User: The target is a bacterial DUF3846 domain-containing protein: MAAETKRLGLIELTGKHLLEGLSRMKAFLIDPAARTVTAYNFYGHQDDIAKAIECSDVHSIRVTSNETLYVDDNGLFNDEKLDHPWELVGYDSPLVGKALLLGCDAAGDIVPSNYERIKEMVFWRTEAEASVMFSWR

The starting binder is a nanobody, numbered sequentially along its chain: QVQLQESGGGLVQAGGSLRLSCAASGTTSRIFLMGWYRQAPGKERELVAGITSRGSTKYADSVKSRFTISRDNAKNTVYLQMNSLKPEDTAVYYCAADVLTGLTERYWGQGTQVTVSS

Computed backbone of the complex, before any changes:
Amino acid sequence: MAAETKRLGLIELTGKHLLEGLSRMKAFLIDPAARTVTAYNFYGHQDDIAKAIECSDVHSIRVTSNETLYVDDNGLFNDEKLDHPWELVGYDSPLVGKALLLGCDAAGDIVPSNYERIKEMVFWRTEAEASVMFSWR
Amino acid sequence: QVQLQESGGGLVQAGGSLRLSCAASGTTSRIFLMGWYRQAPGKERELVAGITSRGSTKYADSVKSRFTISRDNAKNTVYLQMNSLKPEDTAVYYCAADVLTGLTERYWGQGTQVTVSS
Repeated sequence: MAAETKRLGLIELTGKHLLEGLSRMKAFLIDPAARTVTAYNFYGHQDDIAKAIECSDVHSIRVTSNETLYVDDNGLFNDEKLDHPWELVGYDSPLVGKALLLGCDAAGDIVPSNYERIKEMVFWRTEAEASVMFSWR
Repeated sequence: QVQLQESGGGLVQAGGSLRLSCAASGTTSRIFLMGWYRQAPGKERELVAGITSRGSTKYADSVKSRFTISRDNAKNTVYLQMNSLKPEDTAVYYCAADVLTGLTERYWGQGTQVTVSS
């Protein structure tokens, strides 16, 4: 009961979301300005991902067969986001802006993720590197 | 390691069209962004249009709806279709390609002159 009651506080925070047919999905939020990768409670449908990562257009990157990372598709064209570049292991472009890791099922629908290894796959670029990387501005 | 070959510039009357091409060669793996920049005399170089390897595009406000950028990934070639040209579009147009090799490197073409007469 105490563990369930502790998670009832989480349930109380999601009460409005349950009325809208939304349930909690564990995700991981990458925040380059804060230089953090943290567990994140996502409440929404796939269309809400852009709002969660604060971008207009979302690009998806398959991290594993069951894990998808959602990134800002237009971030490299947003000067405000270029101060905090980062890289994903094995991905061939620098990334900027927030990103959200969610699971995916065989139908392509989003599901919760427990993929903690994402924390080991994100590399922050320094401010000096950002200045060189985007010196064309 | 990347060489950019521009073509398609020239003299055109206002209201006319030009199509610029830029072919990338050399070590072209990891080109994640290509685009066109322009510089008129006495002005700073400005982005005209950019396109990512995924096809996402950006345009300067002054050229939206008149210019279209496109990319042939198999040929590492970027195109700029310029319609309804104005004298204000007169500039040297530069192709650029951004490559990720540890740090981001940008390669520039030598530029092609576009002159729009009234």

Where does it sit?

Reply: On a site made mostly of loops. CDR1 meets target F77 and D92 to P94, CDR2 meets H59, D73, N74, F77 and Y91, and CDR3 reaches E87, D92 to P94, R125, M133 and W136. All structures and outcomes here are model predictions, and real binding may differ.

User: Binder D98, in CDR3, grazes target W136. What does D98->V do?

Reply: It is expected to reduce affinity, and the model cannot place the binder reliably. So light a contact does not explain why.

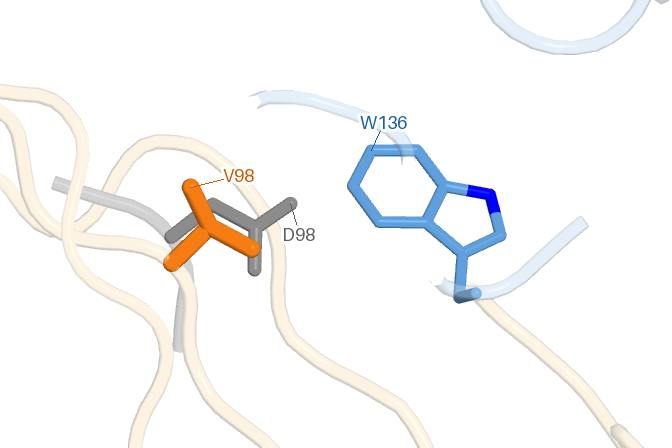
D98->V beside target W136, with the old side chain gray, the new one orange and target residues blue. Only one of the repeated predictions is pictured each time, with dashes for its possible hydrogen bonds; the text counts only contacts that most of the models share.

User: What about S56->G with T104->S? In CDR2, S56 hydrogen-bonds to target N74; in CDR3, T104 rests against target M133.

Reply: The pair is inferior by the score, with no dependable pose. Losing a hydroxyl or a methyl could each be responsible.

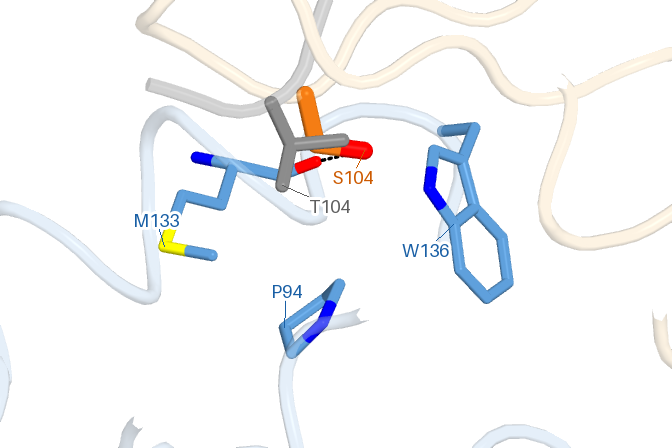
T104->S with target P94, M133 and W136.

User: And replacing that serine and its N74 bond through S56->R?

Reply: This is expected to enhance affinity greatly and becomes the parent sequence. R56 forms salt bridges with target D57 and D73 and lies against F77, while binder R54 adds packing with D73. A long, positive side chain probably suits this acidic patch.

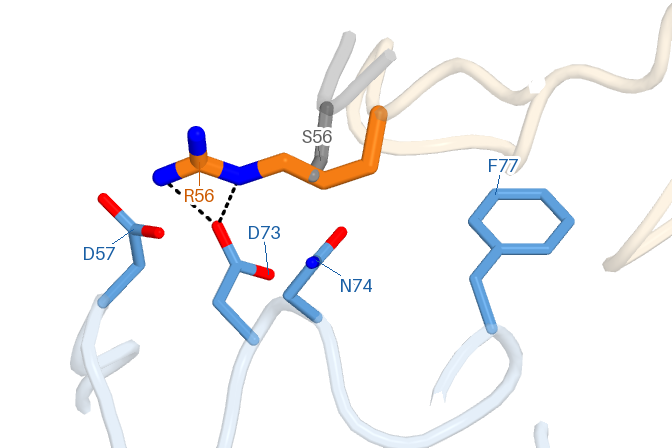
S56->R with target D57, D73, N74 and F77.

User: R54, in CDR2, hydrogen-bonds to target H59 and salt-bridges D73. How does R54->H fare?

Reply: It is far inferior by the score. Histidine still touches H59 and hydrogen-bonds to D73, but the salt bridge disappears, suggesting that charge and reach matter.

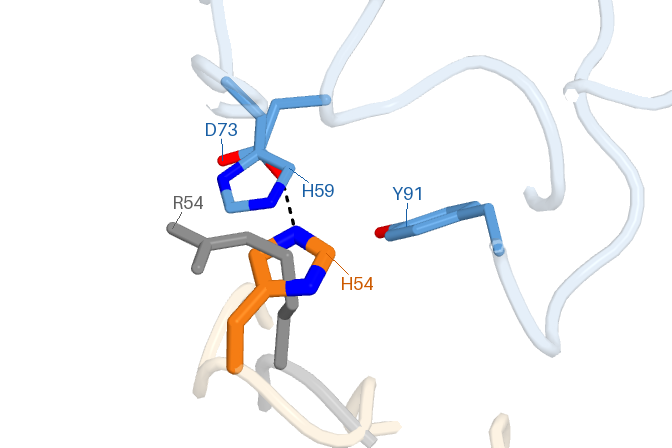
R54->H with target H59, D73 and Y91.

User: Suppose R54->Y replaces that arginine, alongside L33->I in CDR1, where leucine touches target F77 and W136?

Reply: Affinity is expected to fall sharply, and no reliable pose emerges. Tyrosine cannot supply the salt bridge, though isoleucine's different branching may also contribute.

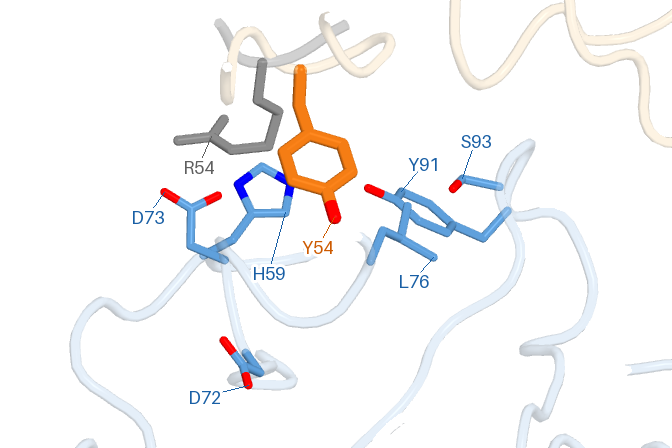
R54->Y with target H59, D73, Y91 and nearby residues.

User: What of S53->K with L100->W? S53, in CDR2, has no lasting contact; L100, in CDR3, lies against target E87, D92, S93 and P94.

Reply: The pair is superior by the score, and both are carried forward. K53 salt-bridges target D92, while W100 keeps leucine's contacts and adds R125 and M133. Either the extra charge or the broader ring could account for the gain.

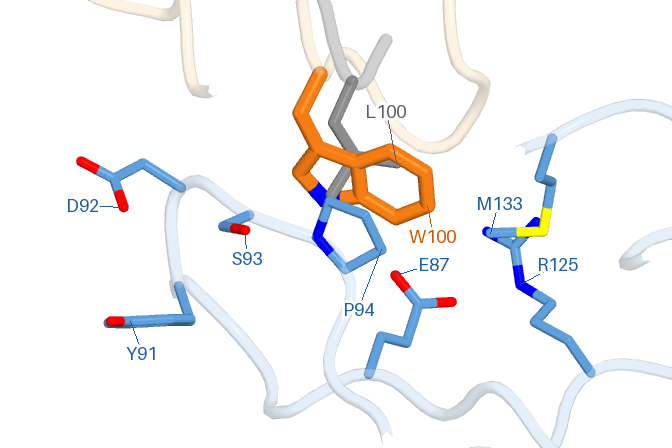
L100->W with target E87, P94, R125, M133 and nearby residues.

User: Next, W100->G replaces that ring, and L103->Y changes a CDR3 residue that only brushes target R125.

Reply: Together they are expected to reduce affinity greatly. G100 makes no lasting contact, and Y103 still only brushes R125. The lost tryptophan packing is the likelier cause, though it is not isolated.

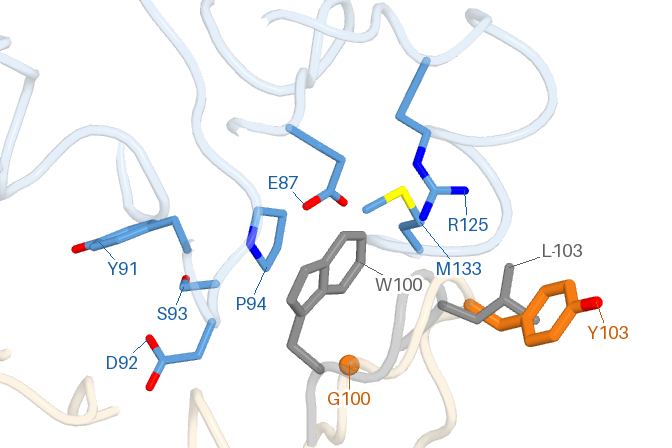
W100->G and L103->Y with target E87, P94, R125, M133 and nearby residues.

User: How about R54->F with D98->V? R54 now engages target H59, D73 and Y91, and D98 leans on target W136.

Reply: This round is far inferior by the score, with the binder's placement uncertain. D98->V was already unfavorable alone, and phenylalanine can make neither arginine's salt bridge nor its hydrogen bond.

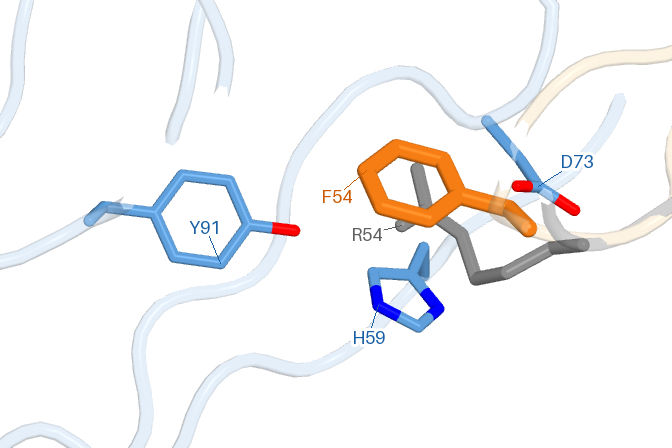
R54->F with target H59, D73 and Y91.

User: R56 salt-bridges target D57 and D73 and touches N74. What happens with R56->I?

Reply: It is expected to reduce affinity. Isoleucine sits against target D73, N74 and F77 but loses both salt bridges, so packing apparently cannot replace charge here.

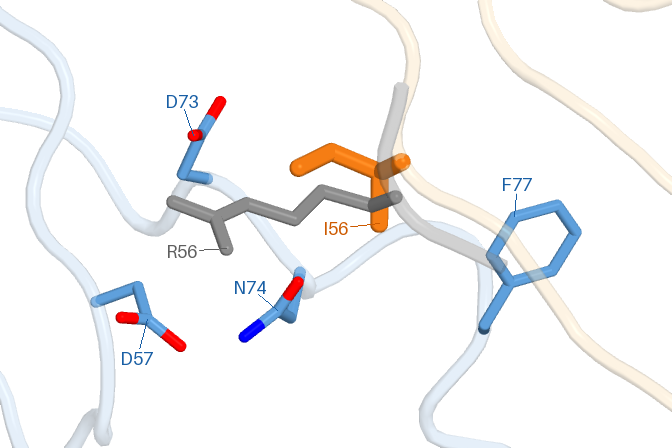
R56->I with target D57, D73, N74 and F77.

User: The backbone of G102, in CDR3, hydrogen-bonds to target R125. And G102->A?

Reply: The mutation is inferior by the score. That bond survives, but binder F32 and D98 lose their packing with target W136. Perhaps the added methyl disturbs a loop shape that glycine allows.

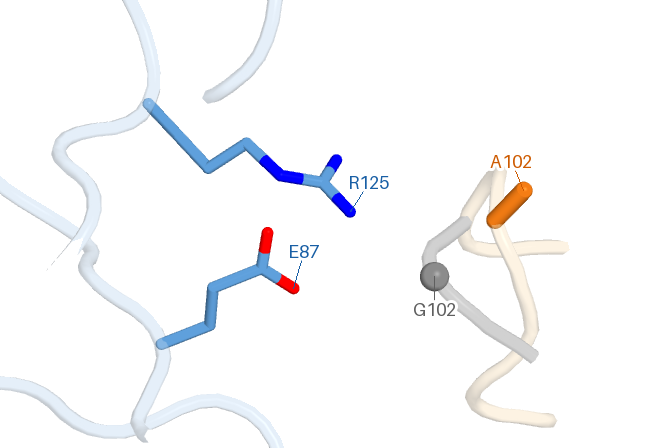
G102->A with target E87 and R125.

User: F32, in CDR1, contacts target L76, S93, P94 and W136. What does F32->L bring?

Reply: It is expected to enhance affinity and joins the parent sequence. Leucine keeps all but L76. Binder D98 gains a hydrogen bond to target S135, L103 meets target M133, and T104 pairs backbones with M133, although binder R30, K58 and W100 lose contacts. The smaller side chain may let CDR3 settle against this stretch.

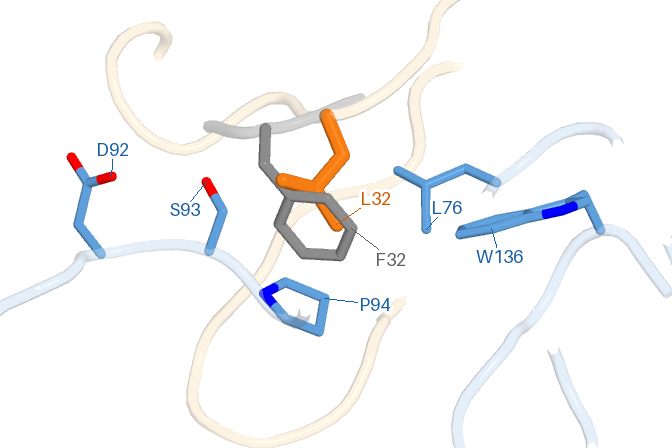
F32->L with target L76, D92, S93, P94 and W136.

User: Consider G50->L in CDR2 with E105->Q in CDR3. G50 only skims target F77, and E105 skims target S135.

Reply: The combination is superior by the score, so both stay. L50 nestles against target F77 and W136, while Q105 has no stable contact. Filling space beside two aromatic rings is a plausible reason, but removing a negative charge may also help.

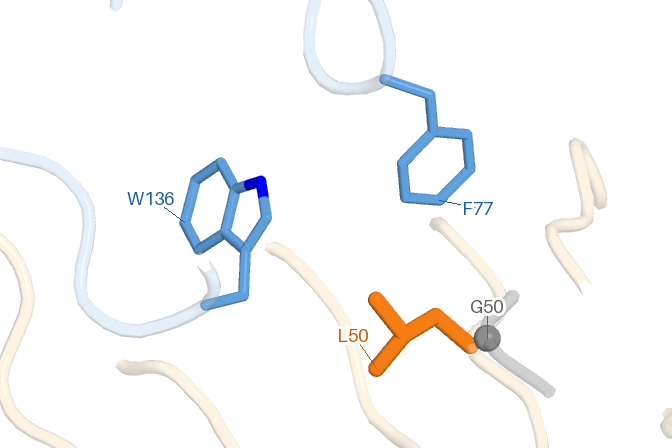
G50->L with target F77 and W136.

User: What about T52->F with G102->D? T52, in CDR2, rests on target F77, and G102 has its backbone bond to target R125.

Reply: A large drop in affinity is expected. F52 touches target L76, F77 and W136, but binder L33 and L50 lose F77, suggesting crowding. D102 keeps the backbone bond and adds a salt bridge with R125, yet sits near the like charge of target E87. Either mutation could be costly.

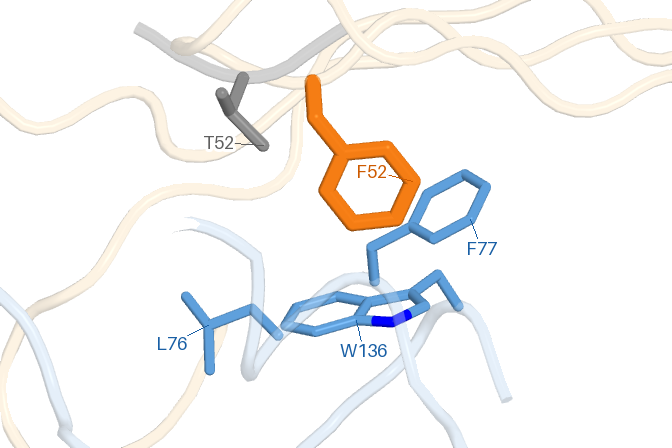
T52->F with target L76, F77 and W136.

User: And D98->M with T104->Y? D98 hydrogen-bonds to target S135, T104 to target M133 and S135, and both touch W136.

Reply: By the score, this is far inferior. M98 still touches W136, and Y104 touches M133 and W136, but their hydrogen bonds vanish. Bulk seems a poor substitute for this polar network.

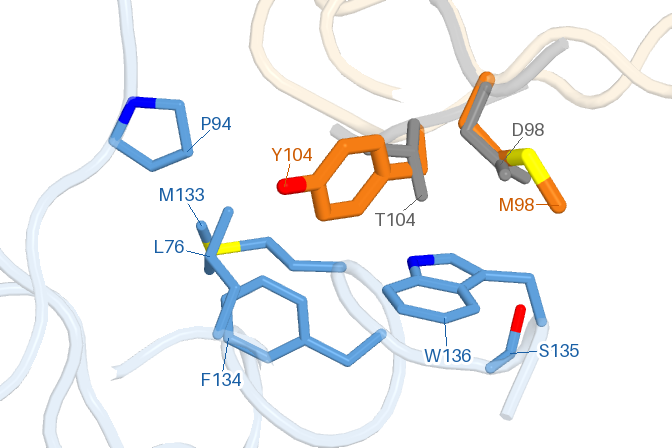
T104->Y and D98->M with target M133, S135, W136 and nearby residues.

User: What if L33->W replaces the leucine against target F77 and W136, and T104->N replaces that hydrogen-bonding threonine?

Reply: Affinity is expected to drop steeply, with no trustworthy pose. Tryptophan may overcrowd the aromatic patch, or asparagine may not reproduce threonine's geometry.

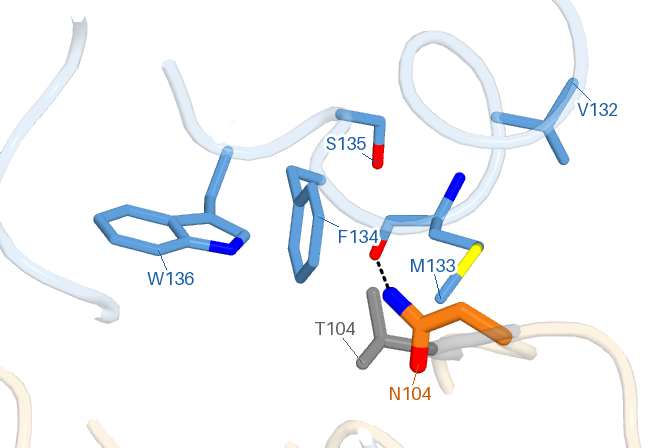
T104->N with target V132 through W136.

User: Which design is best overall, and what does this target want?

Reply: The best carries F32->L, G50->L, S53->K, S56->R, L100->W and E105->Q. It is far superior to the start by the score, with a confidently predicted interface: QVQLQESGGGLVQAGGSLRLSCAASGTTSRILLMGWYRQAPGKERELVALITKRGRTKYADSVKSRFTISRDNAKNTVYLQMNSLKPEDTAVYYCAADVWTGLTQRYWGQGTQVTVSS

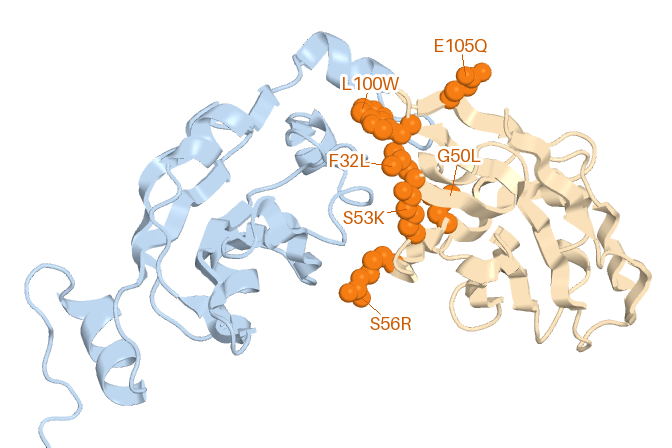
The final complex, with the target pale blue, the binder pale orange and changed side chains as orange spheres.

The predictions favor positive side chains in CDR2: arginines at 54 and 56 facing target D73 and D57, and lysine at 53 facing D92. They favor leucines at binder 32, 33 and 50 around target P94, F77 and W136, and tryptophan at 100 against S93, P94 and M133. In CDR3, they favor keeping G102 beside target R125, with D98 and T104 hydrogen-bonding to the M133 to S135 stretch.

They disfavor giving up either arginine, valine at 98 and a side chain at 102. Large rings at 33, 52 or 104 and glycine at 100 also look unfavorable, though each appears only alongside another mutation.